Biochemist: The target is ParE, a bacterial plasmid stabilization protein, and the binder is a 67-residue minibinder.

Target sequence: MSRNWVVRLTHQAELDVLDITKWTTEQFGALQADQYLETISLALEALTNGPETPVVKNRNELAPGICTLHIASYGRKASHFVVFRVSEEQVLDILRILHDRMDLSRHIPDSQFLPH

Starting binder: SESDERFARILLQMLSYAATPEEVAAIAAEAEKLRGNPAAMRRYYVRQLRINLLKKAERLEREEGGQ

What does the site look like?

Structural biologist: It spans two target helices and a strand and loop near the N-terminus, mixing hydrophobic and charged side chains. The starting binder has no reliable placement on it. All structures and binding effects here are computed estimates, untested by experiment.

Biochemist: Trial 1 makes two swaps in binder helix 3, p.Arg50Lys and p.Ile51Lys, with no earlier contacts to go on. Keep, cut, or indifferent?

Structural biologist: Keep; predicted binding improves, and this becomes the template, our best design so far. Lys50 forms a salt bridge with target Asp34 and lies against target Leu37, while Lys51 makes no lasting contact. The bridge may anchor the helix, but neither swap is tested alone.

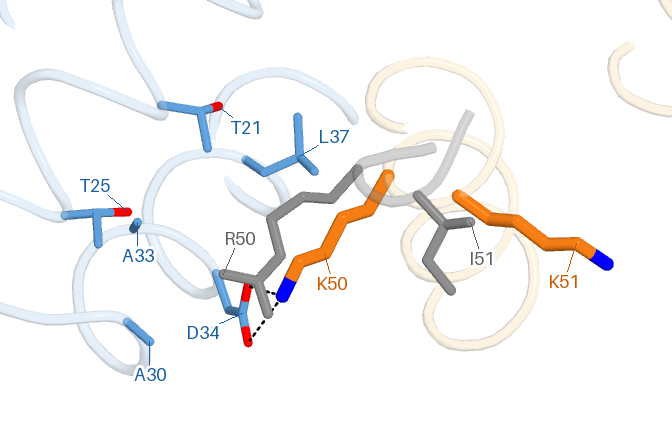
The p.Arg50Lys and p.Ile51Lys swaps, with old side chains gray, new ones orange, and target residues, including Asp34 and Leu37, blue. Only one of the repeated predictions is pictured each time, with dashes for its possible hydrogen bonds; the text follows the consensus of the predictions, so the two can differ.

Biochemist: Trial 2 combines p.Gln13Glu and p.Lys50Met. Gln13, in binder helix 1, hydrogen-bonds to the backbone of target Val7, and Lys50 holds that bridge. Is binding enhanced?

Structural biologist: No, it is predicted to be greatly diminished, with no dependable binding mode. Methionine cannot pair with a charge, and glutamate adds an acid near an acidic helix; either could be responsible.

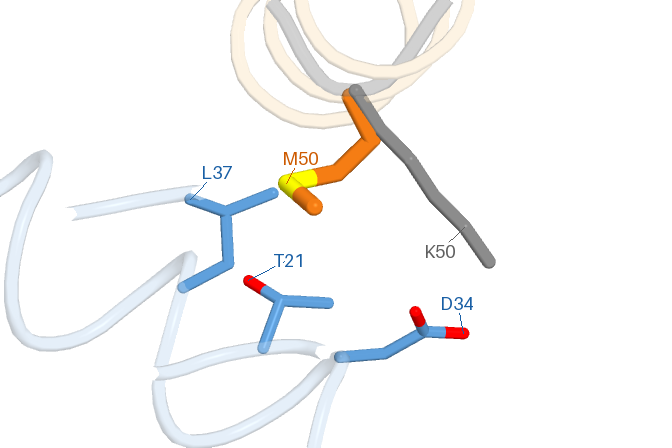
The p.Lys50Met swap, laid onto the earlier pose, with target Thr21, Asp34 and Leu37.

Biochemist: Trial 3 is p.Tyr17Ala. This helix 1 tyrosine hydrogen-bonds to the target backbone at Val7 and Leu9 and rests on target Arg8. Does the variant outperform the template?

Structural biologist: No, predicted performance is on par, so Tyr17 stays. Ala17 has no stable contact, suggesting that the tyrosine's interactions bring little net benefit here.

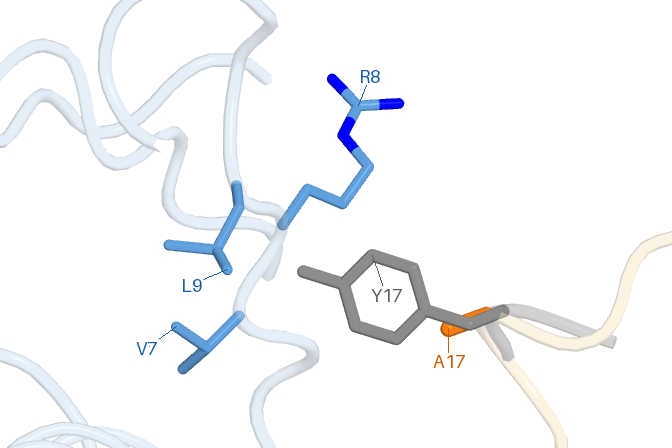
The p.Tyr17Ala swap beside target Val7, Arg8 and Leu9.

Biochemist: Trial 4, p.Leu11Val, changes a helix 1 residue with no regular target partner. Will the binder engage more strongly?

Structural biologist: No, less strongly in the model. Val11 also lacks a partner, but the binder shifts and its Tyr17 loses hold of the target strand. Valine is shorter and less suited to helices, so it may disturb the binder's own packing.

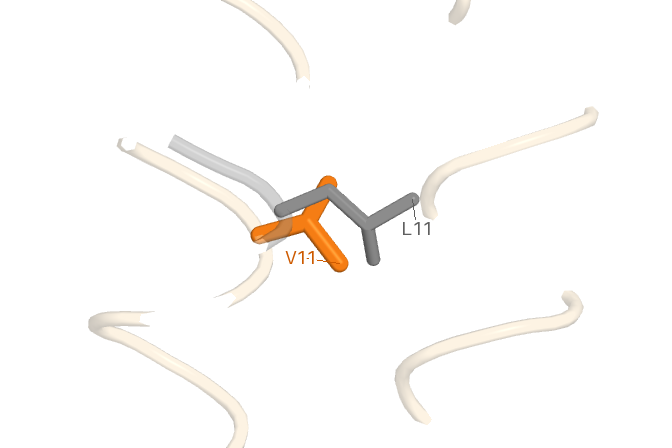
The p.Leu11Val swap, with the old binder laid onto the new pose and no target residue close enough to draw.

Biochemist: Trial 5 is p.Ala39Lys, at a helix 3 position without lasting target contact. Is it worth synthesizing for tighter binding?

Structural biologist: Probably not; predicted binding looks unchanged, and the template stands. The lysine finds no partner either, which likely explains the indifference.

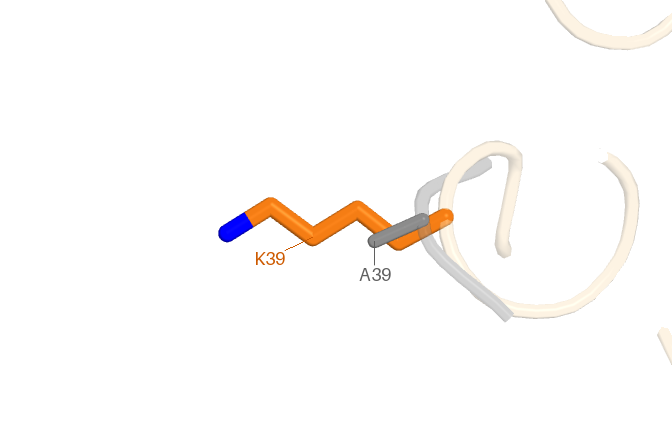
The p.Ala39Lys swap, with no target residue within drawing range.

Biochemist: Trial 6 pairs p.Gln13Val with p.Arg42Asn. Gln13 contacts target Val7. Arg42, in helix 3, bridges to target Glu38 and Glu45 and touches target Leu42, though target Arg76 puts a like charge nearby. What is your call?

Structural biologist: Cut; predicted binding worsens sharply, and the binder's position becomes uncertain. Asparagine cannot make those salt bridges, and valine's side chain cannot hydrogen-bond, but I cannot separate their effects.

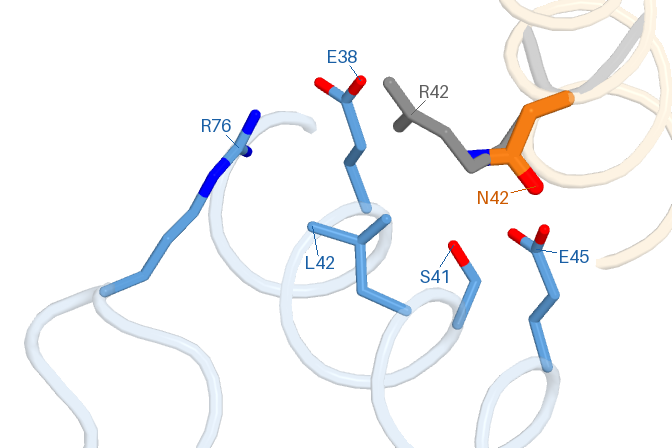
The p.Arg42Asn swap, laid onto the earlier pose, with target Glu38, Leu42, Glu45 and Arg76.

Biochemist: Trial 7 brings p.Lys56Phe and p.Ala57Leu to helix 3. Lys56 hydrogen-bonds to target His11 and pairs with target Glu14; Ala57 sits against target Leu18. Is binding enhanced?

Structural biologist: No, it is diminished in the prediction, and no clear arrangement emerges. Phenylalanine gives up the charge pair, while leucine may crowd a spot that suits alanine.

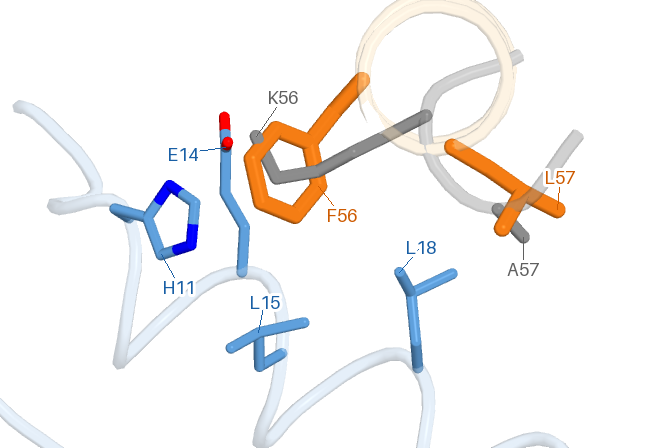
The p.Lys56Phe and p.Ala57Leu swaps near target His11, Glu14, Leu15 and Leu18.

Biochemist: Trial 8, p.Leu49Lys, replaces a helix 3 leucine that meets target Leu37. Does it outperform the template?

Structural biologist: No, it is predicted to underperform, without a trustworthy placement. Putting a charge into a leucine-to-leucine contact probably costs the lysine its surrounding water with little in return.

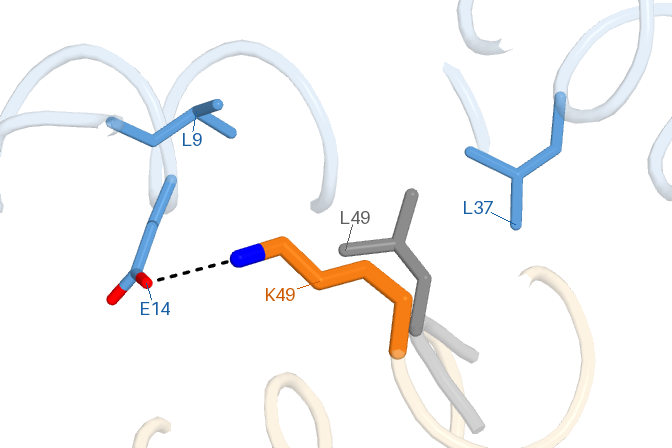
The p.Leu49Lys swap among target Leu9, Glu14 and Leu37.

Biochemist: Trial 9 has p.Lys50Tyr and p.Ala57Trp. The lysine contacts target Asp34 and Leu37, the alanine target Leu18. Will the aromatics engage more strongly?

Structural biologist: No, far less strongly by prediction, with the docking unresolved. The missing charge pair, tryptophan's bulk, or both could explain it.

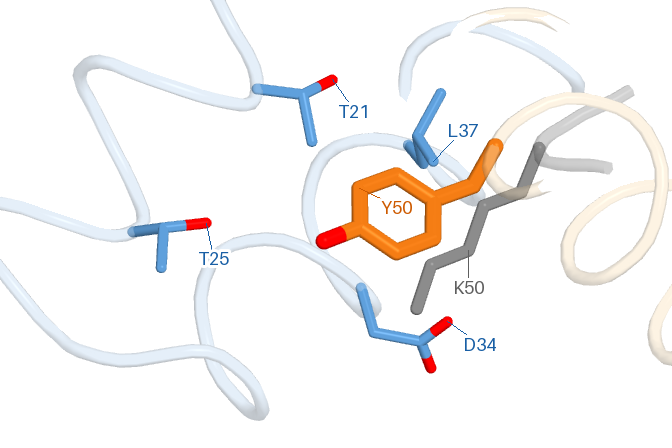
The p.Lys50Tyr swap near target Thr21, Thr25, Asp34 and Leu37.

Biochemist: Trial 10 is p.Lys56His alone, changing the partner of target His11 and Glu14. Is it worth making?

Structural biologist: No, it is expected to bind much worse, and it has no settled position. Histidine is shorter and mostly neutral, so it probably substitutes poorly in a salt bridge.

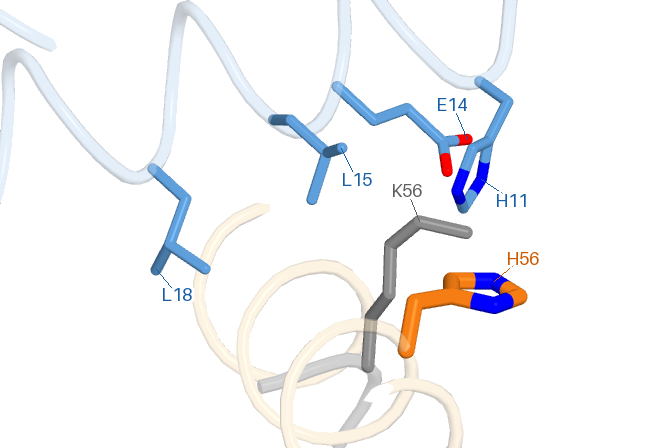
The p.Lys56His swap beside target His11, Glu14, Leu15 and Leu18.

Biochemist: Trial 11, p.Gln13Leu, replaces the glutamine bonded to target Val7's backbone. Keep, cut, or indifferent?

Structural biologist: Keep; predicted binding improves, making this the new template. Leu13 nestles against target Val7, Leu44, Glu45 and Thr48. Target Thr48 also gains hydrogen bonds from binder Arg9 and contact with binder Leu12, although binder Lys56 stops leaning on target His11. Filling this largely nonpolar patch apparently outweighs the lost hydrogen bond.

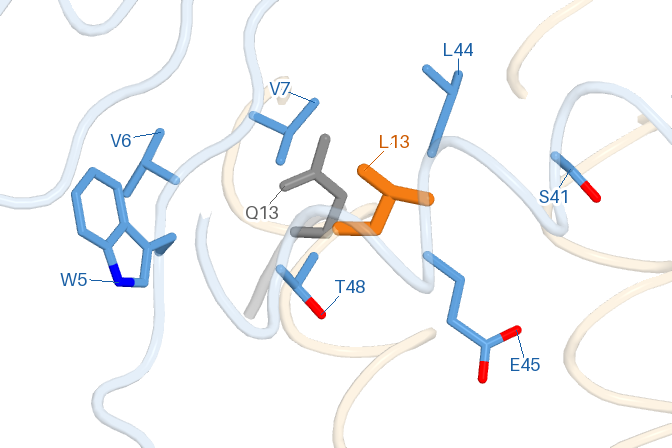
The p.Gln13Leu swap among target Val7, Leu44, Glu45 and Thr48.

Biochemist: Trial 12 combines p.Arg42Val and p.Leu53Gln. Arg42 now bridges to target Glu45 and lies along target Glu38 and Leu42. Leu53, also in helix 3, touches target Glu14 and Val17. Is binding enhanced?

Structural biologist: No, computed binding is greatly diminished, leaving no reliable contacts to read. Losing either the charge or the hydrophobic side chain might account for it.

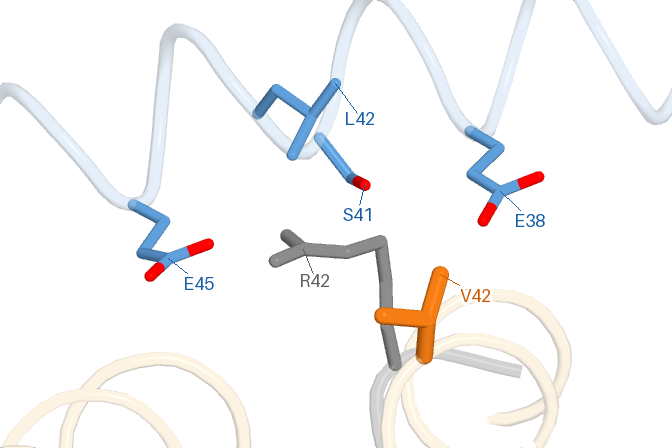
The p.Arg42Val swap, laid onto the earlier pose, with target Glu38, Ser41, Leu42 and Glu45.

Biochemist: Trial 13 pairs p.Leu12Lys with p.Arg42Leu, changing that same arginine and a helix 1 leucine against target Asn4 and Thr48. Does this outperform the template?

Structural biologist: No, it underperforms badly in the prediction and cannot be placed with confidence. Leucine cannot bridge to target Glu45, and lysine may spoil the packing at binder position 12. Their shares are unknown.

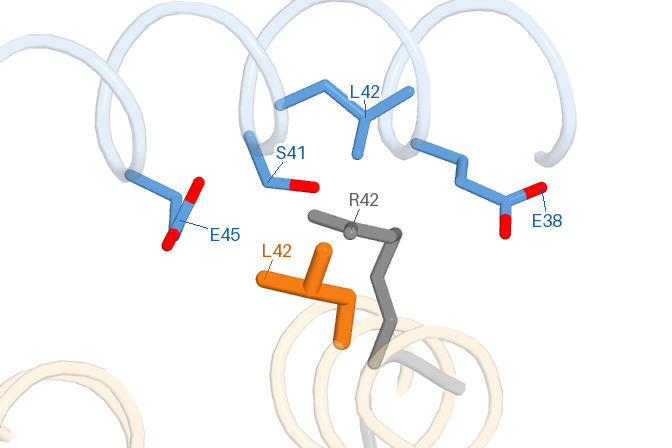
The p.Arg42Leu swap near target Glu38, Ser41, Leu42 and Glu45.

Biochemist: Trial 14 is p.Arg9Ala in helix 1. Arg9 hydrogen-bonds to target Thr48, including its backbone, and to target Asn49. Will the binder engage more strongly?

Structural biologist: No, far less strongly in the model. Ala9 touches target Thr48, but the binder shifts, and its Leu12, Leu13 and Tyr17 lose packing against target Thr48, Val7 and Arg8, respectively. Binder Tyr45 gains a hydrogen bond to target Glu45, apparently too little to compensate. The arginine probably holds helix 1 in register.

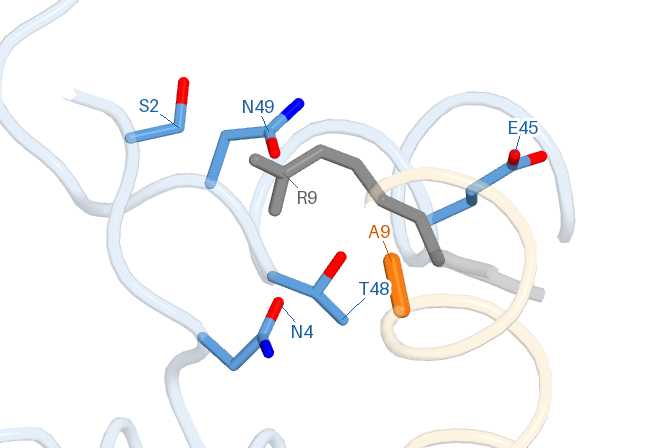
The p.Arg9Ala swap near target Glu45, Thr48 and Asn49.

Biochemist: Trial 15 repeats p.Lys56His on the Leu13 template, where Lys56 still pairs with target Glu14. Is it worth synthesizing?

Structural biologist: No, it is predicted to bind worse. His56 hydrogen-bonds to target Glu14, but the salt bridge goes, as does binder Leu53's contact with that glutamate. The penalty is milder than before, perhaps because Leu13 steadies the binder elsewhere.

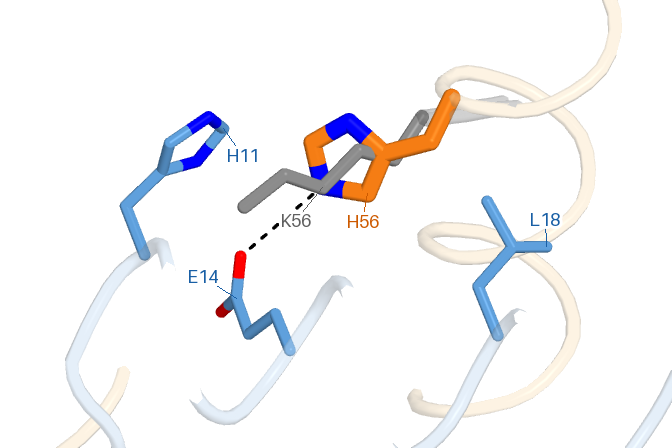
The p.Lys56His swap, with the old binder laid onto the new pose, near target His11, Glu14 and Leu18.

Biochemist: Trial 16, p.Glu5Arg, reverses a helix 1 charge that only grazes target Asn49. What is your call?

Structural biologist: Cut; predicted binding worsens. Arg5 finds no steady partner. Binder Lys56 regains packing against target His11, but binder Arg9 loses hydrogen bonds to target Asn49 and the Thr48 backbone, and binder Leu12 leaves that threonine. Arg5 may repel Arg9, one helical turn away.

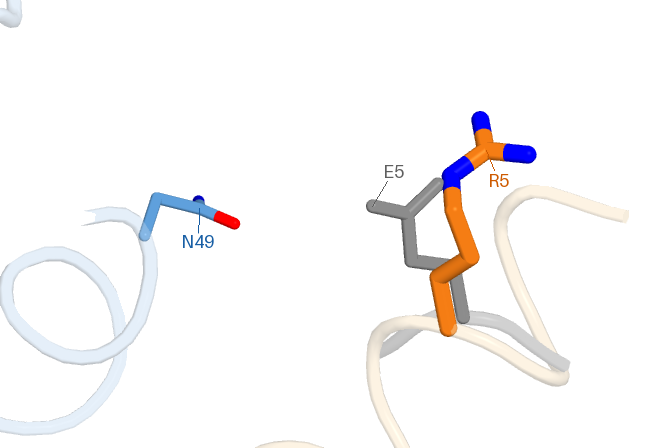
The p.Glu5Arg swap beside target Asn49.

Biochemist: Trial 17 combines p.Arg42Pro and p.Lys56Asn, at the partners of target Glu45 and Glu14. Is binding enhanced?

Structural biologist: No, it is severely diminished in the model, with no convincing bound arrangement. Neither replacement can form a salt bridge, and proline may also distort helix 3.

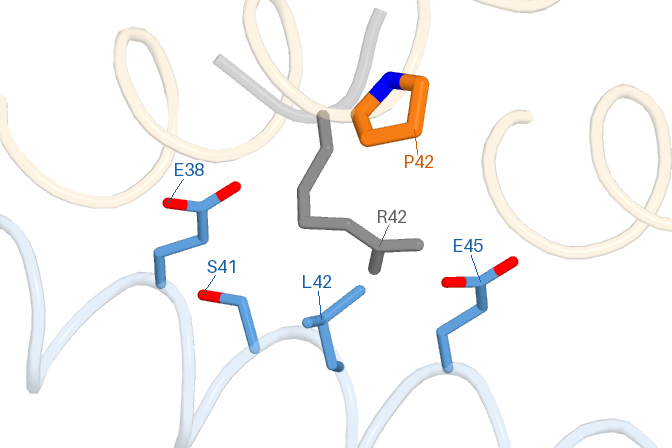
The p.Arg42Pro swap near target Glu38, Ser41, Leu42 and Glu45.

Biochemist: Trial 18 repeats p.Tyr17Ala on the Leu13 template. Tyr17 hydrogen-bonds to the target backbone at Val7 and Leu9 and rests against target Arg8 and Leu9. Does the variant outperform the template?

Structural biologist: Yes, by a wide predicted margin, and it becomes the template. Ala17 makes no lasting contact, so the contacts do not explain the gain. The same swap is neutral alongside Gln13; perhaps removing the ring helps only when Leu13 is there to settle against the target.

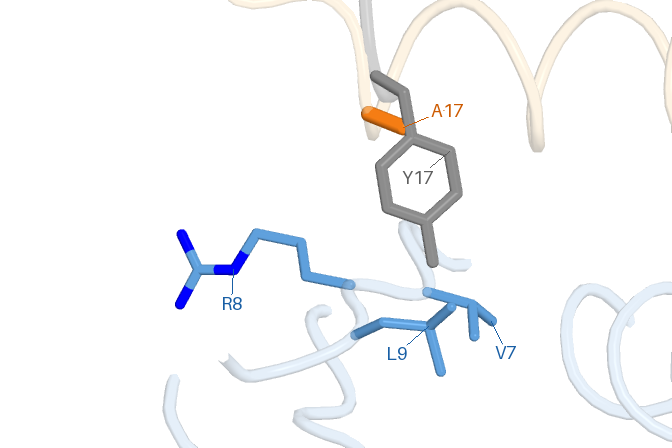
The p.Tyr17Ala swap next to target Val7, Arg8 and Leu9.

Biochemist: Trial 19, p.Leu49Glu, changes the leucine facing target Leu37. Will the binder engage more strongly?

Structural biologist: No, far less strongly by prediction. Glu49 holds no target contact, although binder Arg9 now touches target Glu45 and binder Arg42 hydrogen-bonds to target Ser41. Both charges fare poorly at position 49, suggesting that it needs a hydrophobic side chain.

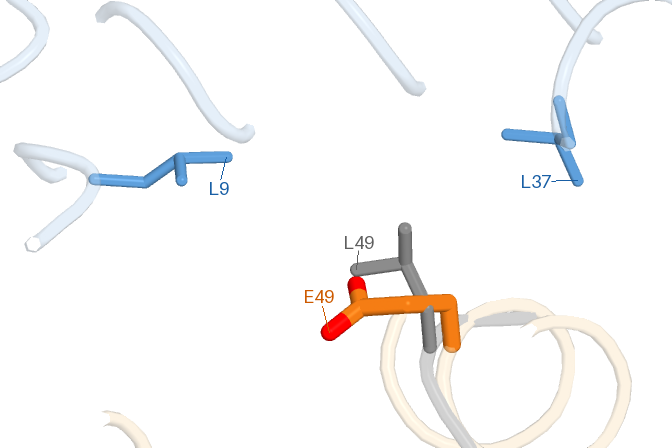
The p.Leu49Glu swap near target Leu9 and Leu37.

Biochemist: Which design comes out best overall?

Structural biologist: The trial 18 template, carrying p.Gln13Leu, p.Tyr17Ala, p.Arg50Lys and p.Ile51Lys. It has a confidently modelled interface and is predicted to bind far better than the start.

Final binder: SESDERFARILLLMLSAAATPEEVAAIAAEAEKLRGNPAAMRRYYVRQLKKNLLKKAERLEREEGGQ

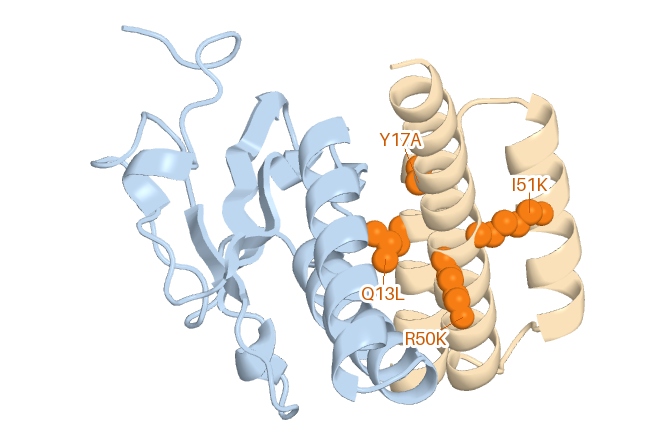
The whole final complex, with the target pale blue, the binder pale orange, and side chains that differ from the start as orange spheres.

Biochemist: So what does this target want from a binder?

Structural biologist: The predictions favor hydrophobic contacts bordered by long, positive side chains. On binder helix 1, Leu13 fits against target Val7 and Leu44, Leu12 meets target Thr48, and Arg9 hydrogen-bonds to target Thr48 and Asn49. On binder helix 3, Val46 and Leu49 cover target Leu37, while Leu53 and Ala57 meet target Leu18. Binder Arg42, Lys50 and Lys56 pair with target Glu45, Asp34 and Glu14, respectively.

Single swaps support binder Arg9, Leu13, Leu49 and Lys56, plus a small residue at 17 once Leu13 is present. The case for Leu12, Arg42, Lys50, Leu53 and Ala57 rests on paired swaps. The predictions argue against neutralizing the salt bridges, charging binder position 49, trimming Arg9 or, less certainly, enlarging Ala57. They also disfavor arginine at 5 and valine at 11, which seem to unsettle helix 1 without holding any target contact themselves.